# A nanobody at the strands and loops of a FecR domain

A leucine sat in one loop of the target directly after two aspartates, a hydrophobic side chain beside a patch of negative charge. The surrounding site also took in strands carrying arginines, a glutamine, a glutamate and more leucines. The target was a FecR protein domain-containing protein from Burkholderiales, and the binder was a nanobody (VHH).

Target sequence: MRSLLLCLALWGSAAFAQPVCEVMAVSGEAQRVDGKALAVGDKLDVGTTLRTGGNGRVRLRFIDGSVLVLADRSQLRIEAFSASASQPRAAELLLELGLIGQRVTPSASGSWQVRTPTAVTAVRGTEFSVEVGDDLATAVHVKAGEVDVEATGAQARAAKPRRPVRLAKALNGTRCDASECGAAVAWAAERVARVDQRLGSLD

Starting nanobody: QLQLVESGGGLVQAGGSMRLSCAASRNIGLDFMGWHRQAPGKQRELVAKILYDDTYYADSVKGRFTISRDNTKNTVYLQMNSLKVEDTAVYYCAAVDFKELEAYWGQGTQVTVSS

Predicted structure:
Amino acid sequence: MRSLLLCLALWGSAAFAQPVCEVMAVSGEAQRVDGKALAVGDKLDVGTTLRTGGNGRVRLRFIDGSVLVLADRSQLRIEAFSASASQPRAAELLLELGLIGQRVTPSASGSWQVRTPTAVTAVRGTEFSVEVGDDLATAVHVKAGEVDVEATGAQARAAKPRRPVRLAKALNGTRCDASECGAAVAWAAERVARVDQRLGSLD
Amino acid sequence: QLQLVESGGGLVQAGGSMRLSCAASRNIGLDFMGWHRQAPGKQRELVAKILYDDTYYADSVKGRFTISRDNTKNTVYLQMNSLKVEDTAVYYCAAVDFKELEAYWGQGTQVTVSS
Repeated sequence: MRSLLLCLALWGSAAFAQPVCEVMAVSGEAQRVDGKALAVGDKLDVGTTLRTGGNGRVRLRFIDGSVLVLADRSQLRIEAFSASASQPRAAELLLELGLIGQRVTPSASGSWQVRTPTAVTAVRGTEFSVEVGDDLATAVHVKAGEVDVEATGAQARAAKPRRPVRLAKALNGTRCDASECGAAVAWAAERVARVDQRLGSLD
Repeated sequence: QLQLVESGGGLVQAGGSMRLSCAASRNIGLDFMGWHRQAPGKQRELVAKILYDDTYYADSVKGRFTISRDNTKNTVYLQMNSLKVEDTAVYYCAAVDFKELEAYWGQGTQVTVSS
């Protein structure tokens, strides 16, 4: 009886590790960092790191209905994700390099954060992109909703805390380097279009 | 404290060659390494980078410069051939330590190309 209960507990716990997103589309070179190629229908867990090559692109759907596209030449780690009918969403994504676009399901009390080497973004229900570019700075652009962007680079961490930069439709973009985020500005339509081409559809 | 140390810079005649090295002070994996340069009065620009198995070059250096790495030595190289006066700049290497989510820059090495 006690050995059976222990076996059932171990069996139940191990058997029910729950994935947090599903691969909805793949093009080009896209894989886990351990080298395993991604395929449509793959289910991914917390702790998964994905990378894309020069023509790579991956679309993910998370268990809360949010959609993320990982563009070419990018690396993304799913650091934390939980969501259920009874608990607010908590999501933390690390964009180590490259470009993501996201449409985040609105949640009044849930969190969705993207961290980079120089910034963290916080949203409740937003369509936005984050890019770690060649200059190792972070570019953030909002298509819908609001994003708070905070500088987190090494020089920013050594300095006095600063208020986040708020992005919205009118002043919809910023760039963060190791020391600070710039004031919110309106991005030119051509720049936005180039980002959109790399991301494609979020649907 | 991770450090990137550039070496190999100096004076060279136009048409000549030079190889720069960038050594990391500990093993960080070299999945992303880049070379940038800054000429007097100009903005810093990307010259070449490695991302995983892919290499990328600025149009101004394609066919003349080659980036490579030796992971056993934690070192990235920039081989510069057919050098032009316009290549005169301070050259910086950059790396991202993906484990710590940190970006690092070296202090730079001067390359001067004389006519």

Nothing was measured experimentally; all structures and binding outcomes were computational predictions. Each step made one substitution in the incumbent, the best design up to that point. Residues were numbered sequentially along each chain, without an antibody numbering scheme.

## The CDR2 edge

Step 1 was D54N, which replaced an aspartate in the binder's CDR2 with its neutral amide. The starting design could not be placed reliably on the target, so D54 had no assignable partners. The predicted outcome of D54N for engagement of the target was a loss. The variant's placement was also uncertain, leaving no contacts to explain the result. The starting design remained the incumbent.

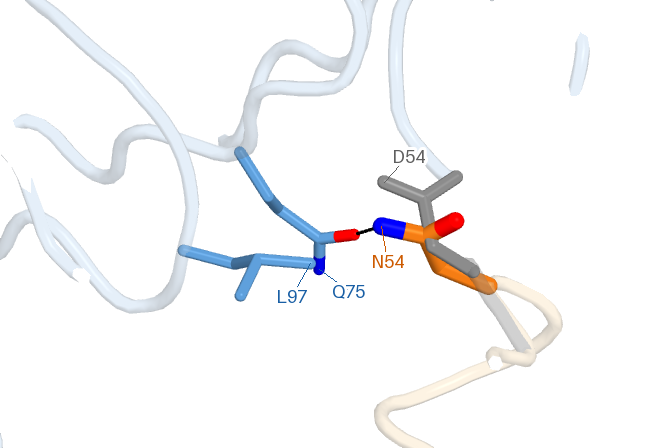
D54N near target Q75 and L97, with the old binder laid onto the new pose, the old side chain in gray, the new one in orange and target residues in blue. Only one of the repeated predictions is pictured each time, with dashes for its possible hydrogen bonds; a bond that most other predictions lack is treated as absent in the text.

Step 2, Y56D, exchanged a CDR2 tyrosine, whose contacts were likewise unknown, for a small acidic residue. The model suggested that Y56D left affinity for the target higher than before. The binder now took a defined position, with D56 just grazing target R73. Removal of the bulky ring or a negative charge near the arginine might have helped, but so faint a contact could not settle which. Y56D was carried forward.

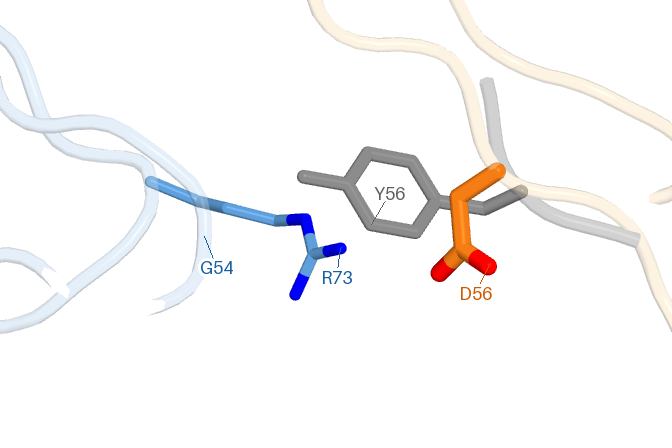
Y56D, shown with target G54 and R73.

## CDR3 across the site

Step 3 made the substitution F98H in CDR3, where the phenylalanine had rested against the target's strand residues Q75 and E96. Against the target, F98H was computed to be a large regression from the incumbent. The variant had no dependable binding position. Histidine is smaller and more polar than phenylalanine, and it probably made a poorer cover for the aliphatic parts of those side chains. F98 was retained.

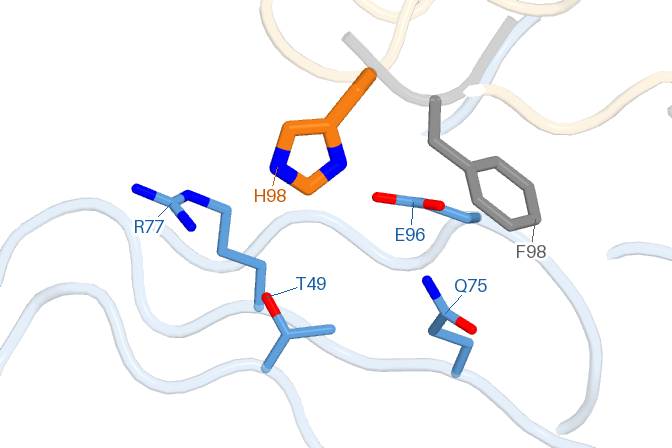
F98H among target T49, Q75, R77 and E96.

Step 4, V96I, added one carbon to a CDR3 valine that lay against target L136, the leucine following the paired aspartates. The predicted outcome for engagement of the target was a large improvement. I96 still met L136. Elsewhere, binder D54 gained a salt bridge to target R51, while binder K49 lost its packing against target D134. The longer side chain plausibly filled the space beside the leucine better and adjusted how the whole binder sat. V96I joined Y56D in the incumbent.

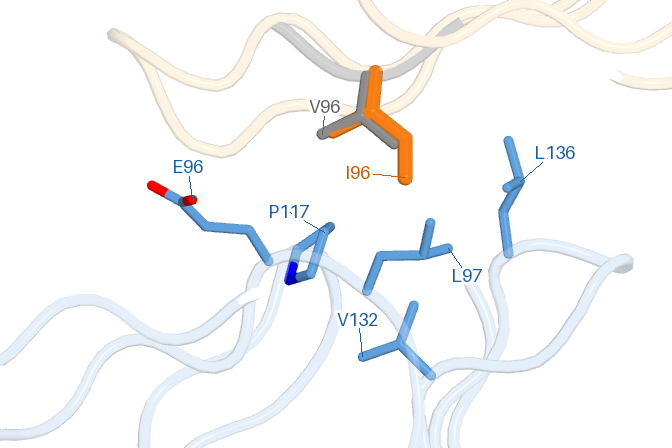
V96I with target E96, L97, P117, V132 and L136.

Step 5 was E102W, at a CDR3 glutamate that had formed a salt bridge with R157 in a target helix. The model suggested that E102W left affinity far lower than before. No trustworthy arrangement of the complex emerged. Tryptophan removed the charge that complemented the arginine and added a large ring, and either change could have been responsible. The substitution was dropped.

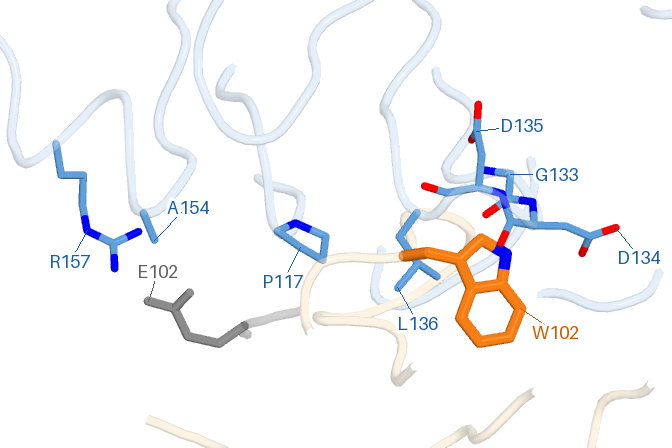
E102W, with the variant laid onto the earlier design's pose, near target residues including P117, L136, A154 and R157.

Step 6, L101S, changed a CDR3 leucine that had nestled among target L94, E96, R115, T116 and P117. The prediction for L101S was a large regression from the incumbent. The binder could no longer be positioned with confidence. Serine is short and polar, so it probably could not replace the leucine's nonpolar contact with this mostly strand-built surface. L101 stayed.

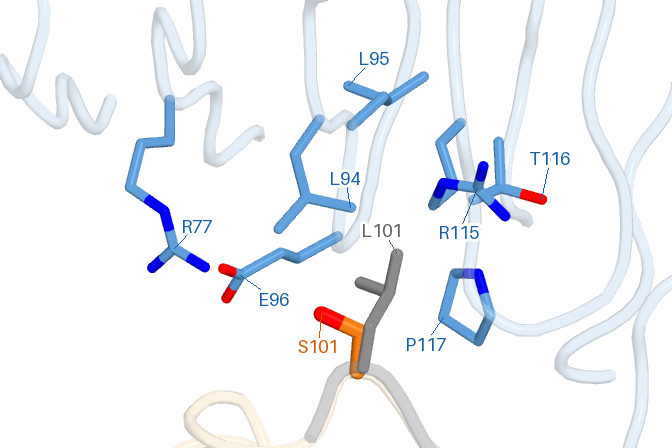
L101S beside target residues including L94, E96, R115, T116 and P117.

## Around the target's D134–L136 loop

Step 7 introduced K49Y in CDR2. The lysine had made a salt bridge to target D134 while lying close to the like charge of target R73. The computed outcome for engagement of the target was a large loss. Y49 lay against R73 and hydrogen-bonded to it, but the salt bridge was gone, as was the contact between binder W105 and target D135. Pairing with the acidic loop appeared to be worth more than relieving the repulsion near the arginine. K49 was kept.

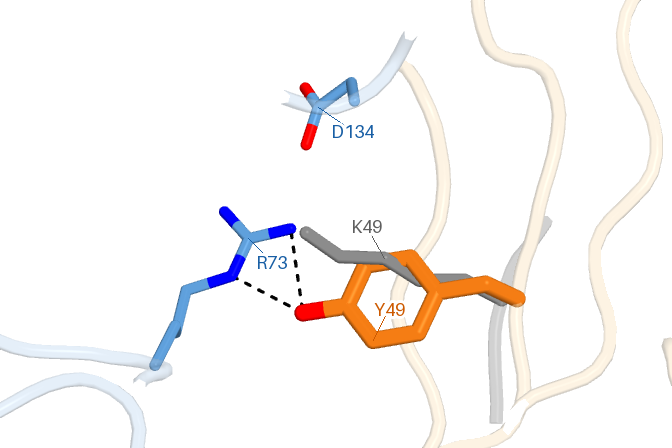
K49Y with target R73 and D134.

Step 8, F32Y, added a hydroxyl to a CDR1 phenylalanine that had leaned on target L97. The model suggested that F32Y left affinity higher than before. Y32 kept that contact and also reached target L136. Binder H36 lost a hydrogen bond to the backbone of target D134, and binder W105 lost its contact with target D135. Spanning both leucines may have outweighed those losses. The incumbent became F32Y/Y56D/V96I.

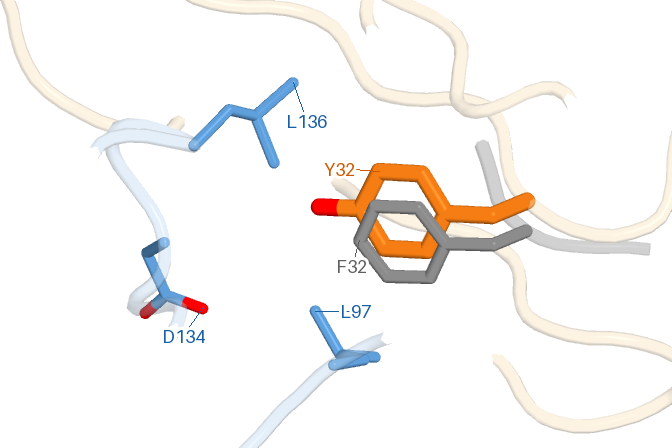
F32Y alongside target L97, D134 and L136.

Step 9 returned to binder position 96 with I96F, placing an aromatic ring where isoleucine had met target L136. In the modelled comparison, I96F was a large regression from the incumbent. The variant's position on the target was unresolved. Taken with the valine result, this suggested a space that isoleucine filled well and that was too tight or the wrong shape for a rigid ring. I96 remained.

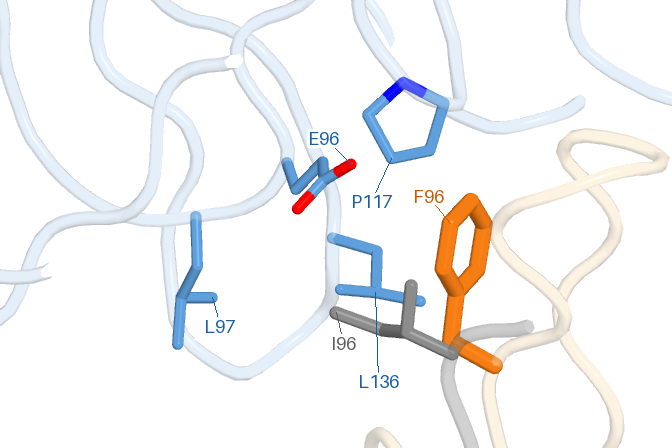
I96F with target E96, L97, P117 and L136.

## CDR3 and the polar periphery

Step 10 was L101I, which swapped the CDR3 leucine lying against target L94, E96, R115, T116 and P117 for its isomer. The predicted outcome for engagement of the target was a loss. I101 touched the same residues, so the contacts alone did not explain the difference. Isoleucine branches closer to the backbone and may have fitted the surface less snugly. The incumbent kept its leucine.

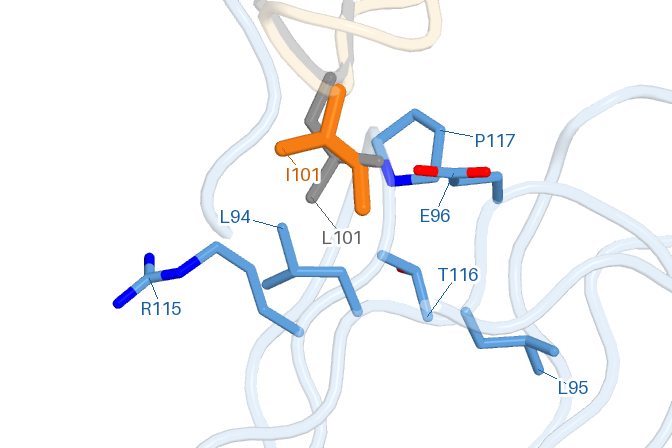
L101I among target L94, L95, E96, R115, T116 and P117.

Step 11, E102P, put proline in place of the CDR3 glutamate paired with target R157. The model suggested that E102P left affinity far lower than before. It offered no reliable geometry for the complex. Proline could have distorted the loop, but the very different tryptophan had also fared badly here, which pointed to the missing salt bridge as a shared cause. E102 was retained.

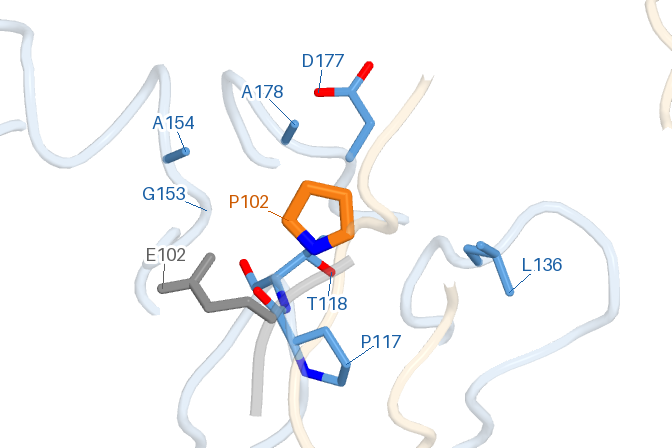
E102P, with the variant laid onto the earlier design's pose, near target residues including P117, T118, L136 and A154.

Step 12 made D56S in CDR2, where the aspartate by this stage formed a salt bridge with target R73. Against the target, D56S was computed to show essentially no change from the incumbent. S56 had no persistent target contact, so the salt bridge seemed to contribute little. The gain at step 2 might therefore have come mainly from removing tyrosine, although the two comparisons had different backgrounds. D56 stayed in place.

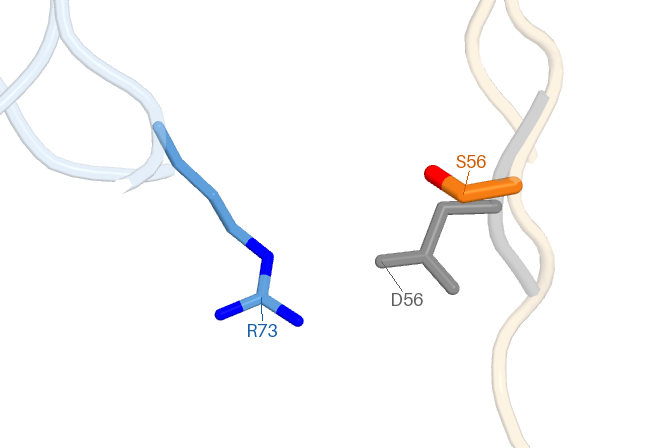
D56S beside target R73.

Step 13, D31N, neutralized a CDR1 aspartate that had no lasting contact with the target. The predicted outcome for engagement was no appreciable change. N31 found no regular partner either, consistent with a position outside the interface. Binder Y52 lost its packing against target Q75 and binder D54 lost its salt bridge to target R51, which suggested that these contacts could vary at little cost. The substitution was not carried forward.

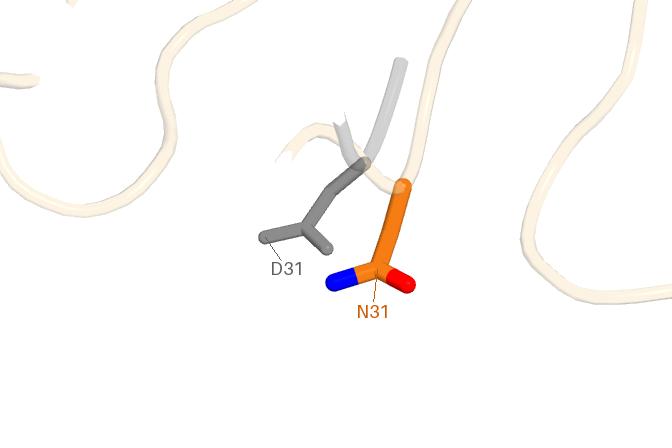
D31N, with no target residue close enough to be drawn.

Step 14 was L101V, shortening the CDR3 side chain that spanned target L94, E96, R115, T116 and P117. The model suggested that L101V left affinity much lower than before. V101 held on to the other partners but no longer reached R115. Valine combines the early branching of isoleucine with a shorter reach, which could explain why it cost more. The incumbent was unchanged.

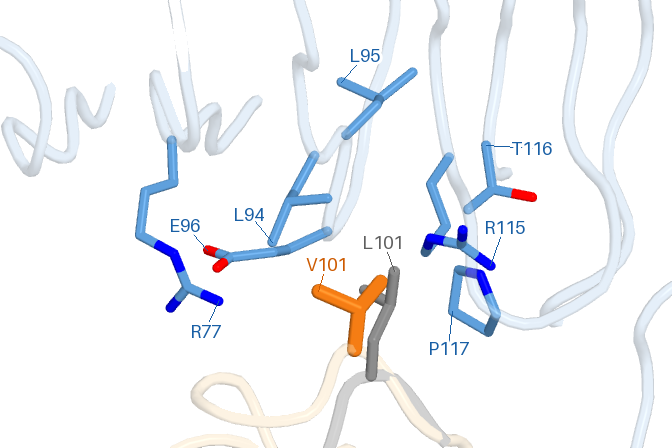
L101V with target residues including L94, E96, R115, T116 and P117.

Step 15, L101R, put a long, positively charged side chain at the same position, where the leucine's partners included both acidic E96 and basic R115 of the target. The prediction was a large regression from the incumbent. R101 kept packing only against target L94 and brought its charge close to R115. Binder H36 regained its hydrogen bond to the backbone of target D134, while the bridge from binder D54 to target R51 disappeared. Lost packing and charge repulsion were the likely causes, and L101 was kept.

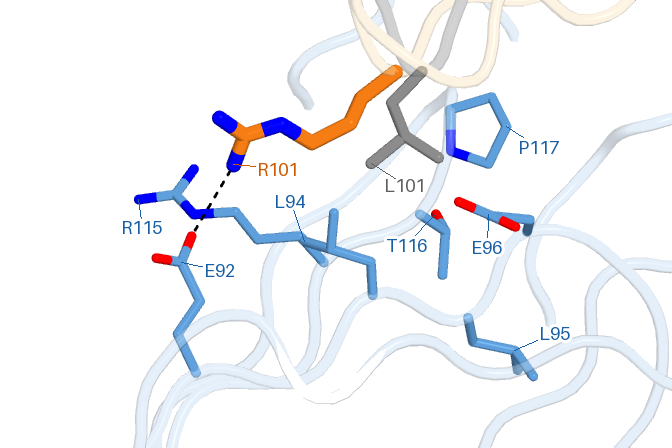
L101R near target residues including E92, L94, E96 and R115.

## The base of CDR3 and the flank of CDR2

Step 16 introduced A94L at the base of CDR3, where the alanine had only brushed target L136. The computed outcome for engagement of the target was a large loss. The new leucine made merely glancing contact with target D134 and L136. Meanwhile binder Y32 and W105 both came away from target L136, and binder L101 came away from target L94. The extra bulk seemed to prop the surfaces apart. A94 was retained.

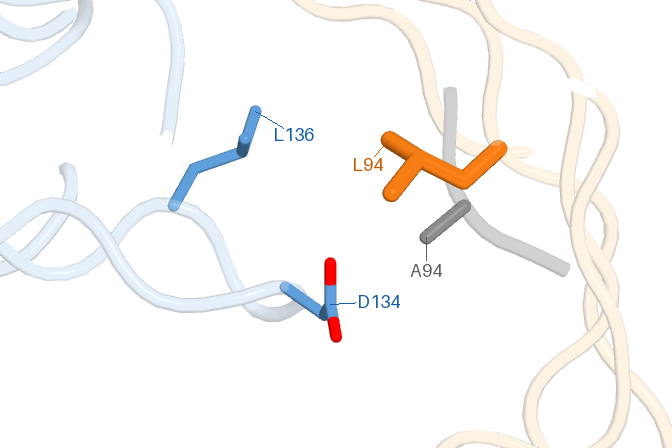
Binder A94L with target D134 and L136.

Step 17, Y52W, enlarged a CDR2 tyrosine that had lain against target R51 and Q75 and hydrogen-bonded to Q75. The model suggested that Y52W left affinity lower than before. W52 kept both packing partners and added target V33, but it lacked the hydrogen bond. The broader ring apparently did not make up for that polar interaction. Y52 stayed.

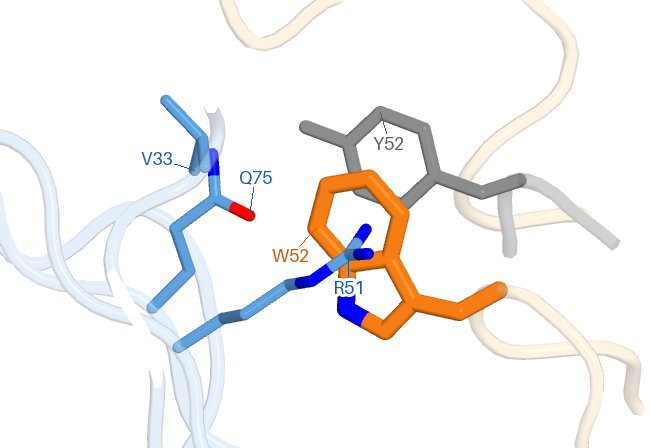
Y52W with target V33, R51 and Q75.

## The whole interface

The best design of the series was F32Y/Y56D/V96I. It ranked far above the starting nanobody in predicted binding, and its interface was modelled with confidence.

Final nanobody: QLQLVESGGGLVQAGGSMRLSCAASRNIGLDYMGWHRQAPGKQRELVAKILYDDTDYADSVKGRFTISRDNTKNTVYLQMNSLKVEDTAVYYCAAIDFKELEAYWGQGTQVTVSS

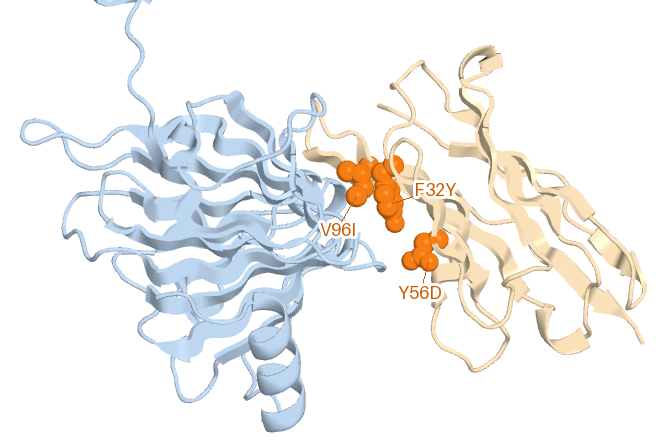
The whole final complex, with the target in pale blue, the binder in pale orange and the side chains that differ from the start as orange spheres.

The predictions favored a closely fitted hydrophobic cluster around target L136, made of binder Y32, I96, A103 and W105. Isoleucine suited binder position 96 better than valine or phenylalanine, tyrosine outdid phenylalanine at 32, and alanine was much preferred to leucine at 94. Over the target's strands, they favored phenylalanine over histidine at binder position 98 and specifically leucine at 101, where even its isomer fell short.

Around that core, the predictions favored binder K49 opposite target D134, binder E102 opposite target R157, and a tyrosine at binder position 52 able to hydrogen-bond to target Q75. Aspartate was preferred to asparagine at binder position 54, although that comparison came from uncertain structures. Binder positions 31 and 56 were more forgiving, accepting asparagine and serine respectively. The changes to avoid, by these predictions, were extra bulk at binder positions 52, 56 and 94, a ring at 96, a shorter, β-branched or charged side chain at 101, and removal of the charges at 49 and 102.